The target was a PemK family transcriptional regulator from Bacillota.

Target sequence: MSITGDVERGSVIWLNMHPTRGHEQNGWRAAIVLSDGLIDPENSTFAMIVPITTQIKNYPFEVPVPSGIATTNPRVPFTELSGVVLTDQAKSLDLNTRNAVVIGKVDPASHFYRFVITNVRSILA

Starting nanobody, numbered sequentially along the chain: QLQLVESGGGLVQAGGSMRLSCAASRNIDSFVMGWHRQAPGKQRELVAKIFGDRTYYADSVKGRFTISRDNTKNTVYLQMNSLKVEDTAVYYCAAVEFYTKRLYWGQGTQVTVSS

Predicted starting complex, target first:
Amino acid sequence: MSITGDVERGSVIWLNMHPTRGHEQNGWRAAIVLSDGLIDPENSTFAMIVPITTQIKNYPFEVPVPSGIATTNPRVPFTELSGVVLTDQAKSLDLNTRNAVVIGKVDPASHFYRFVITNVRSILA
Amino acid sequence: QLQLVESGGGLVQAGGSMRLSCAASRNIDSFVMGWHRQAPGKQRELVAKIFGDRTYYADSVKGRFTISRDNTKNTVYLQMNSLKVEDTAVYYCAAVEFYTKRLYWGQGTQVTVSS
């Protein structure tokens, strides 16, 4: 079990989300790191993330991924990030046990990243 | 060790459809699965790949072919629509283990598109 690449705020990671139940297929997918890297790197490998899905349903908490976010890991079968961020599904996950791989970066100063944060915060407060 | 067995190939008329299947001998969840093809006298070329919820298609097949997977059956599919004579080739299933980059090939299945 290991993390590949440097996890930072705005890192795009590729990780295996455990299958839930029934007809759900929660395999490998992209996510954006919302925390400043690992939350407590001296004691754990957890980070706060929001998942990205390619199944667009026009749900109110979906935030579209803009064009131009390139992937940096040639092992993934895509060169640019696409889909929608599920801002209502922010969660803390152990990136080490999920073998997370950094595949890109979203600039935390970007309008996109700030909009994702705004949506996540609106659910929490 | 991973074994891949293709099926579903055969003869089809231009404009028709065909679905290829690739059965894997074990769980393929951490594999980049793909289809390649080799026409007579040509090099083997990538047709499509799938990993997790992400797919890639060669330009020559975009909009006509769809790759999909069923992890509960350890199976990958290639749905081929609006087939053309130039799609005639041996189609190979391929698997690349994400962490190790180990590559596995099936034996291939012949697809022949007649005019």

All structures and binding effects described here, however plausible, were computed rather than measured.

## Step 1: F51M

The F51M variant was predicted to engage the target more strongly than the starting nanobody did, and it became the parent sequence. In CDR2, Met51 packed against target Trp14, Trp28 and Pro77, as phenylalanine had, but its flexible chain may have fitted these rings better. Nearby, binder Asp53 exchanged a backbone hydrogen bond with target Trp28 for a bond to the backbone of target Thr54.

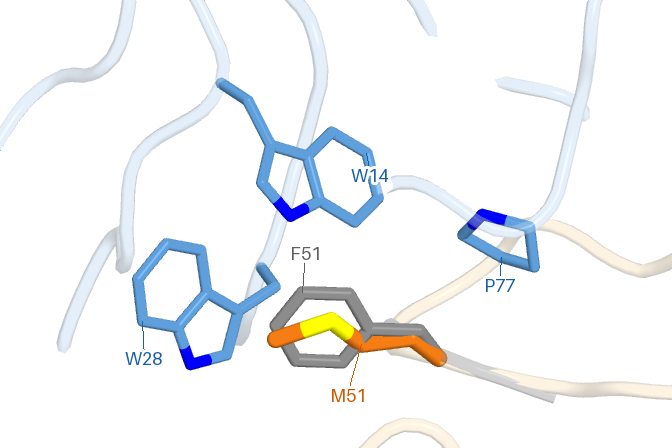
F51M, with the old side chain in gray, the new one in orange and target Trp14, Trp28 and Pro77 in blue. Each close-up shows one of several predicted models, with close polar atoms joined by dashes; the text goes by what most predictions agree on, which may be fewer bonds.

## Step 2: S30D

When S30D was introduced, predicted binding improved. Ser30 in CDR1 only grazed target Trp28 in the parent sequence, whereas Asp30 formed a hydrogen bond with it, plausibly helped by the longer reach and strong acceptor character of a carboxylate. The swap was carried forward.

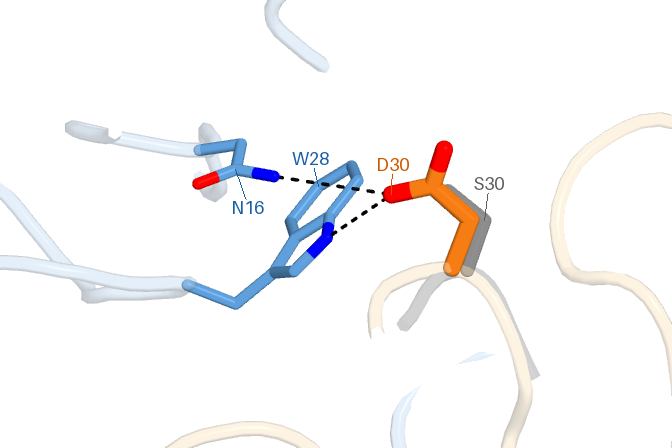
S30D beside target Asn16 and Trp28.

## Step 3: D53L

With D53L in place, computed binding fell sharply. Asp53 in CDR2 had formed a salt bridge with target Arg29 and hydrogen bonds with target Thr54. Leucine, whose side chain can do neither, found no stable partner. The binder shifted on the target, and its Arg54 lost a hydrogen bond to target Ser82.

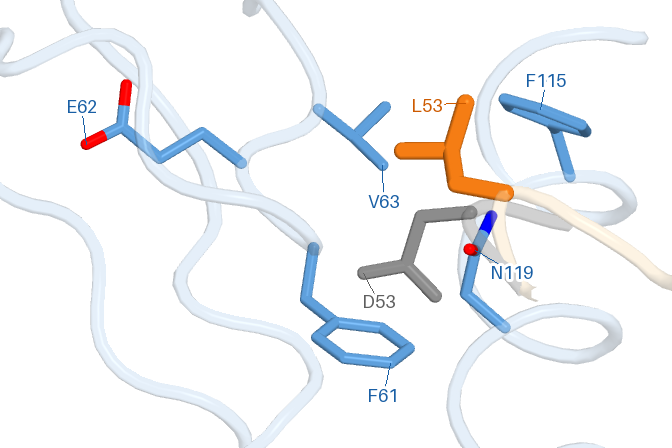
D53L, with the parent binder overlaid on the variant's pose near target Phe61, Glu62 and Phe115.

## Step 4: M51K

When the binder took on M51K, the result was a large predicted loss of binding. No reliable arrangement of the complex emerged. Lysine resembles methionine in flexibility, but it would probably have buried a charge against target Trp14, Trp28 and Pro77.

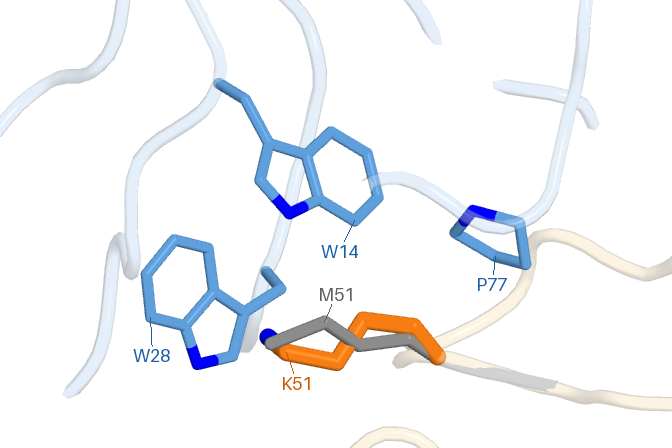
M51K overlaid on the parent pose, with target Trp14, Trp28 and Pro77.

## Step 5: R54L

Put simply, R54L was predicted to make the binder stick far less tightly. Arg54 in CDR2 had lain against target Trp14, Thr54 and Phe78 while hydrogen bonding to the backbone and side chain of target Ser82. The variant could not be placed with confidence, suggesting that hydrophobic bulk could not replace arginine's reach and polar tip.

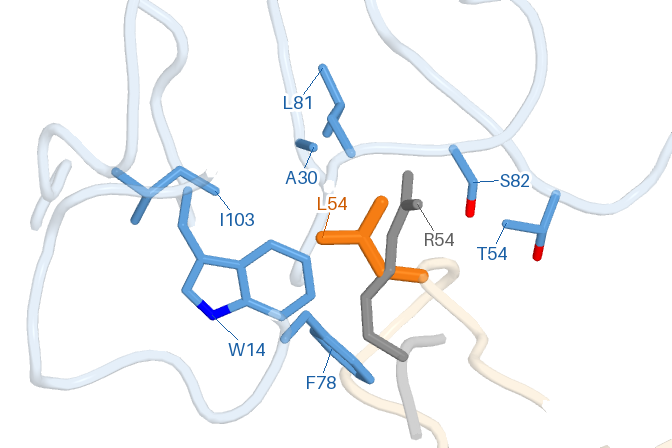
R54L among target Trp14, Thr54, Phe78 and Ser82.

## Step 6: D53T

The D53T variant engaged the target far less strongly in the model than the parent sequence did, and its binding mode was uncertain. Threonine can hydrogen bond, but it cannot keep the salt bridge to target Arg29, and its branched side chain may have suited this part of CDR2 poorly.

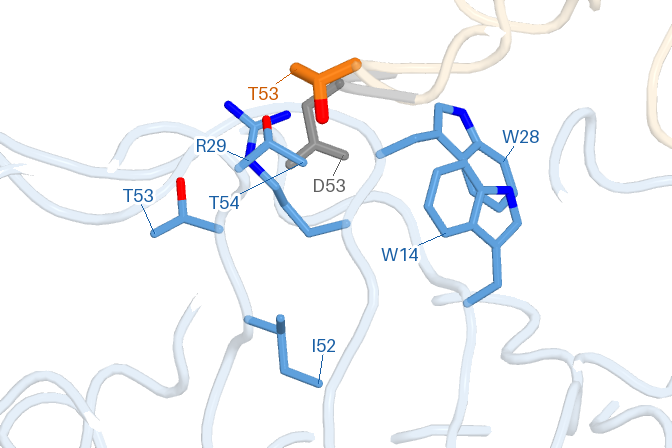
D53T overlaid on the parent pose, with target Trp28, Arg29 and Thr54.

## Step 7: D53G

Once D53G was introduced, predicted binding improved, and the swap joined the parent sequence. Gly53 gave up the salt bridge to target Arg29 and only brushed target Thr54, while binder Asp30 gained packing against target Trp28. The contacts at position 53 did not explain the gain. Taken with the leucine and threonine variants, it suggested that small size or backbone freedom mattered more here than charge.

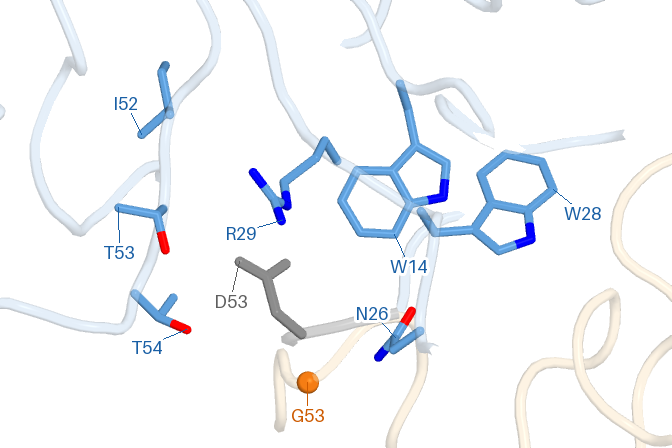
D53G near target Trp28, Arg29 and Thr54.

## Step 8: D29F

With D29F in place, modelled binding dropped steeply. Asp29 in CDR1 had used its backbone to hydrogen bond with target Trp28. Phenylalanine could in principle keep that bond, yet no dependable pose was found, perhaps because the large ring disturbed the seating of the loop.

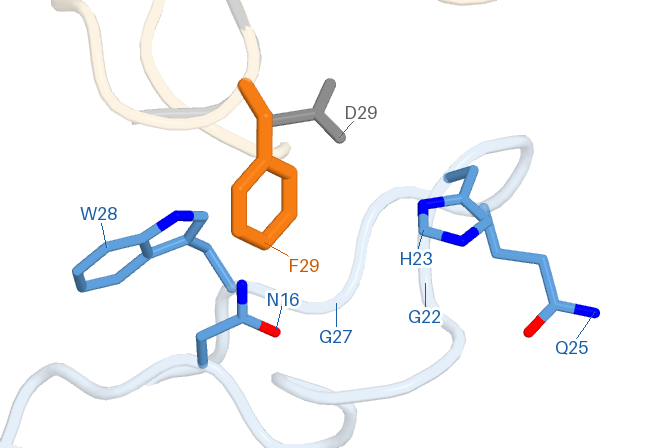
D29F overlaid on the parent pose, with target Asn16, His23, Gln25 and Trp28.

## Step 9: K101Y

Giving the binder K101Y resulted in a predicted loss of binding. Lys101 in CDR3 had rested against target Arg75 despite their shared positive charge. Tyrosine kept the packing and removed the apparent repulsion, so the contacts did not account for the loss.

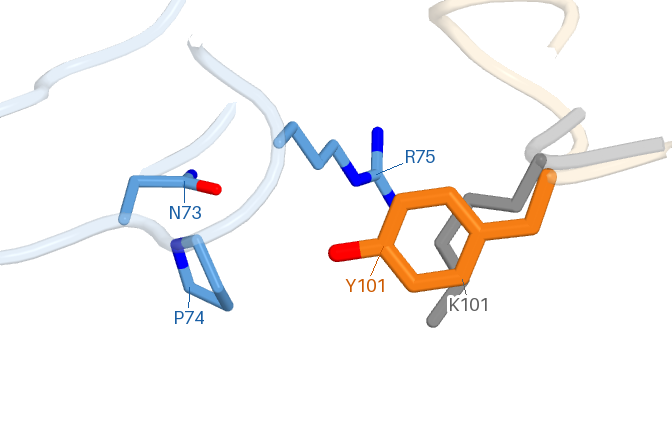
K101Y beside target Asn73, Pro74 and Arg75.

## Step 10: G52Y

In short, G52Y made the modelled binder hold the target much less tightly. Gly52 in CDR2 had lightly touched target Trp14, Asn26 and Trp28. With tyrosine, the binder moved and residue 52 made no lasting contact, which suggested that the original site had no room for a ring.

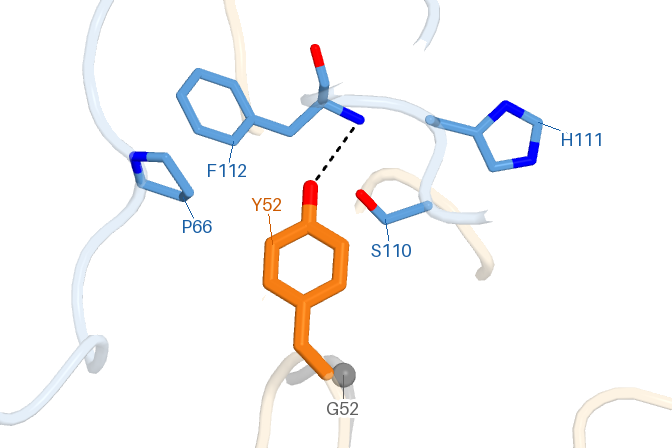
G52Y, with the parent binder overlaid on the variant's pose near target Pro66, His111 and Phe112.

## Step 11: G52T

The G52T variant was expected to engage the target far more weakly than the parent sequence, and it yielded no convincing complex. Even a modest side chain thus appeared unwelcome beside target Trp14, Asn26 and Trp28. Either space was short or the loop needed a backbone shape that glycine adopts most easily.

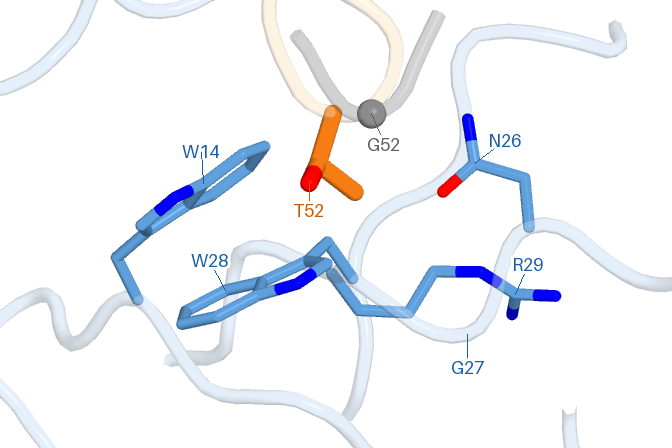
G52T overlaid on the parent pose, with target Trp14, Asn26 and Trp28.

## Step 12: M51V

When M51V was introduced, computed binding weakened greatly, and the binder's placement was left unresolved. Valine is hydrophobic but short and branched near the backbone, so it probably could not span target Trp14, Trp28 and Pro77 as methionine had.

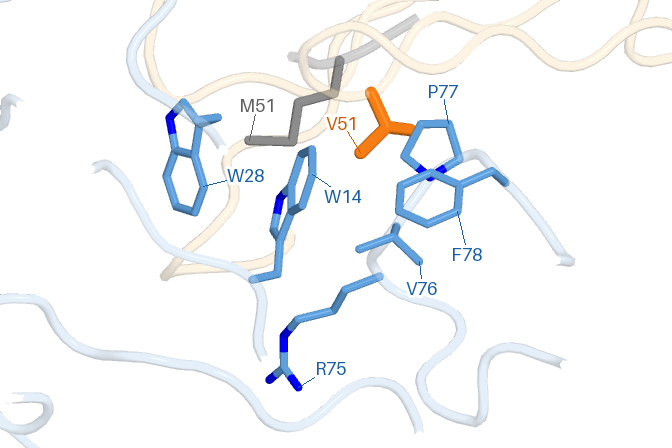
M51V overlaid on the parent pose, with target Trp14, Trp28 and Pro77.

## Step 13: R54S

With R54S in place, predicted binding fell markedly. Ser54 still touched target Trp14 and Phe78, but lost arginine's packing against target Thr54 and its hydrogen bond to the backbone of target Ser82. A new bond from the backbone of binder Gly53 to target Thr54 apparently did not compensate.

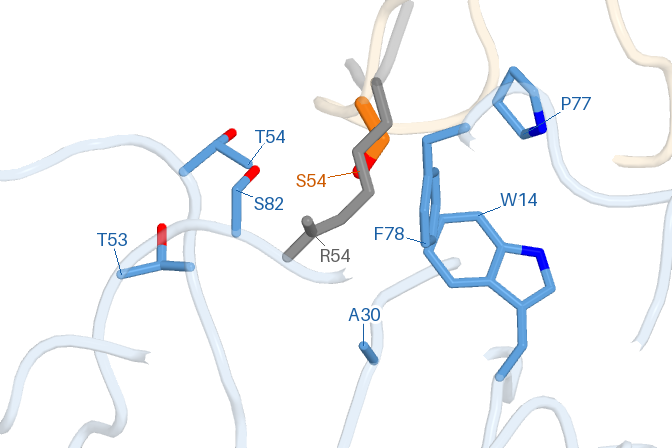
R54S among target Trp14, Thr54, Phe78 and Ser82.

## Step 14: I50F

For the binder carrying I50F, the computed result was a severe loss of binding, with no trustworthy pose. Ile50 in CDR2 had made only glancing contact with target Pro77, so the interface offered little explanation. The larger ring may have disturbed the binder's own packing next to Met51.

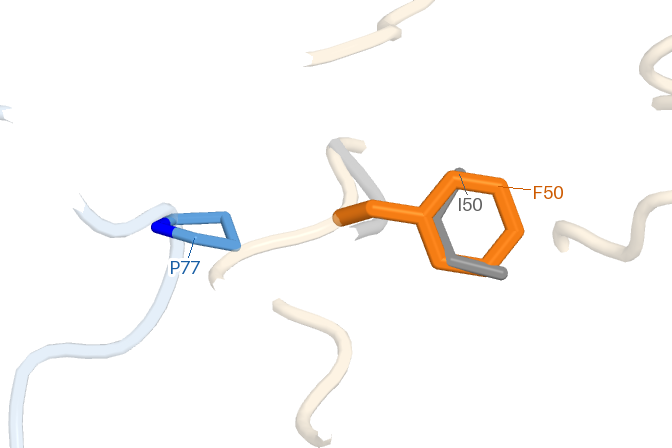
I50F overlaid on the parent pose, with target Pro77.

## Step 15: R54N

Simply stated, R54N was predicted to loosen the binder's grip greatly. Like serine, asparagine retained contact with target Trp14 and Phe78, and binder Gly53 gained a backbone hydrogen bond to target Thr54. Residue 54 again lost its contacts with target Thr54 and Ser82, suggesting that polarity was insufficient without arginine's length or charge.

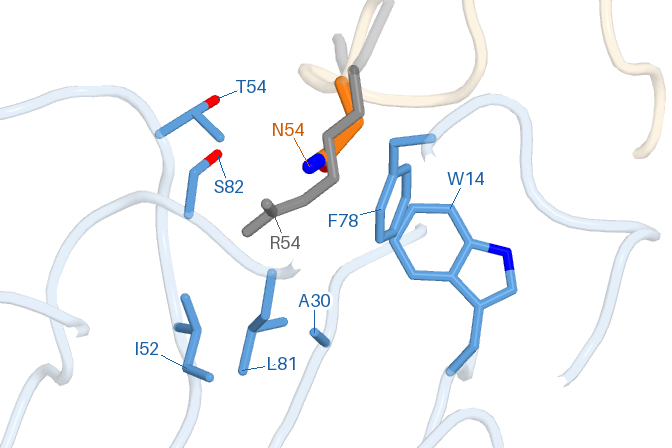
R54N among target Trp14, Thr54, Phe78 and Ser82.

## Step 16: D29Y

The D29Y variant was computed to engage the target much less strongly than the parent sequence did. As with phenylalanine, the complex could not be modelled reliably. The added hydroxyl brought no rescue, consistent with aromatic bulk being unsuitable where the binder's backbone had bonded to target Trp28.

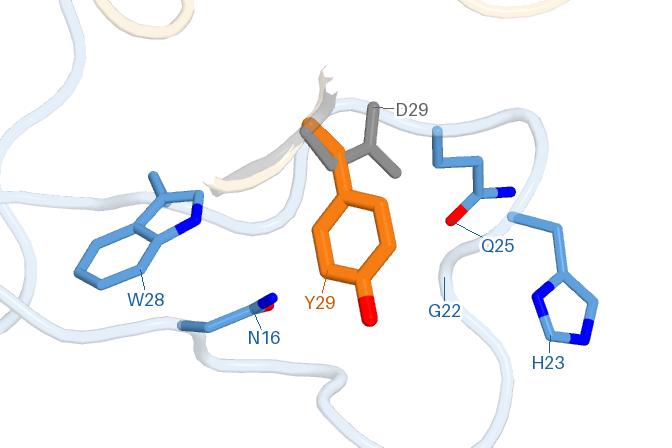
D29Y overlaid on the parent pose, with target Asn16, His23, Gln25 and Trp28.

## Step 17: M51F

When M51F restored the starting residue, predicted binding weakened sharply. Phe51 still met target Trp14, Trp28 and Pro77, and binder Asn71 gained a hydrogen bond to the backbone of target Gln25. However, target Trp28 lost both its backbone bond from binder Asp29 and its packing with binder Asp30. The rigid ring may therefore have exacted its cost through neighbouring CDR1.

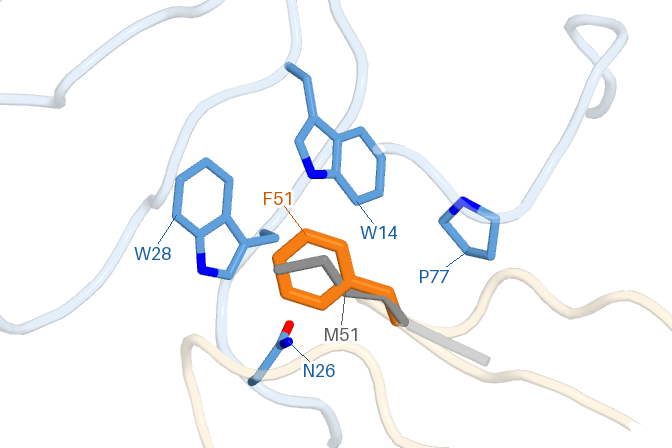
M51F beside target Trp14, Asn26, Trp28 and Pro77.

## Step 18: D29N

With D29N in place, modelled binding fell, though less than with the aromatic swaps. Asn29 lay against target Asn26 and directed its backbone hydrogen bond there instead of to target Trp28, which also lost its packing with binder Asp30. Because asparagine nearly matches aspartate in size, the carboxylate itself probably helped to position CDR1.

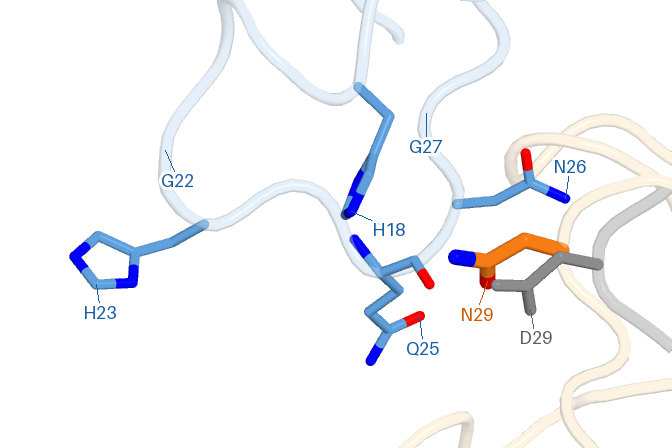
D29N near target His23, Gln25 and Asn26.

## Step 19: Y56R

When the binder took on Y56R, the predicted result was a loss of binding. Tyr56 in CDR2 had scarcely reached target Pro77, whereas arginine packed against target Pro77 and Thr79. The added contact did not explain the decline, and tyrosine was retained.

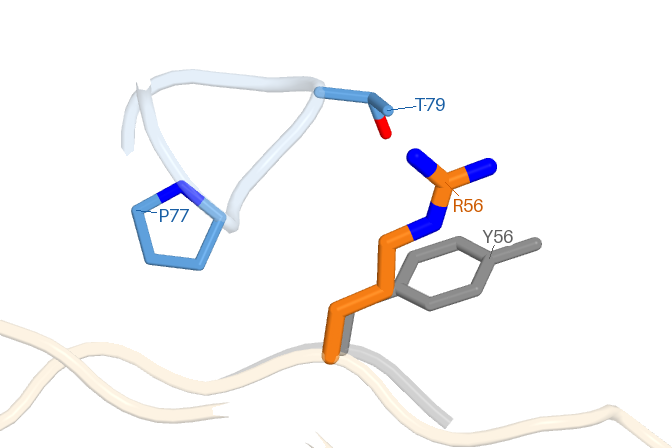
Y56R beside target Pro77 and Thr79.

## Final design and target preferences

The best design carried F51M/S30D/D53G. It was predicted to bind far better than the starting nanobody, although its interface was modelled with only moderate confidence.

Final sequence: QLQLVESGGGLVQAGGSMRLSCAASRNIDDFVMGWHRQAPGKQRELVAKIMGGRTYYADSVKGRFTISRDNTKNTVYLQMNSLKVEDTAVYYCAAVEFYTKRLYWGQGTQVTVSS

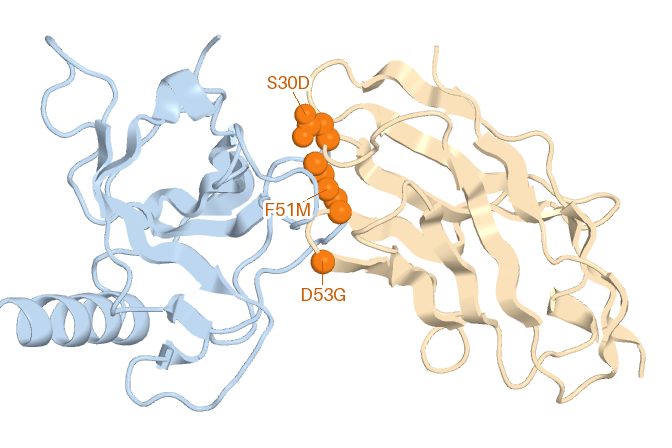
The whole final complex, with the target in pale blue, the binder in pale orange and the F51M/S30D/D53G side chains as orange spheres.

The predictions favored a binder that covered target Trp14, Trp28 and Pro77 and added hydrogen bonds around this patch. In CDR2, this meant a flexible, unbranched, nonpolar methionine at 51, glycines at 52 and 53, and an arginine at 54 long enough to pack against target Trp14 and Phe78 while bonding to target Ser82. In CDR1, aspartates were preferred at 29 and 30, both engaging target Trp28. In CDR3, Phe98 contacted target Trp14, Trp28, Arg75, Val76 and Val101, and Tyr99 contacted target Trp28 and Asn99, although neither aromatic position was varied.

The predictions disfavored aromatic residues or asparagine at binder position 29; lysine, valine or phenylalanine at 51; bulky or branched residues at 52 and 53; and shorter side chains at 54. They also favored keeping binder Ile50, Tyr56 and Lys101 over the replacements tried, even where a swap added contact or removed a like-charge pairing.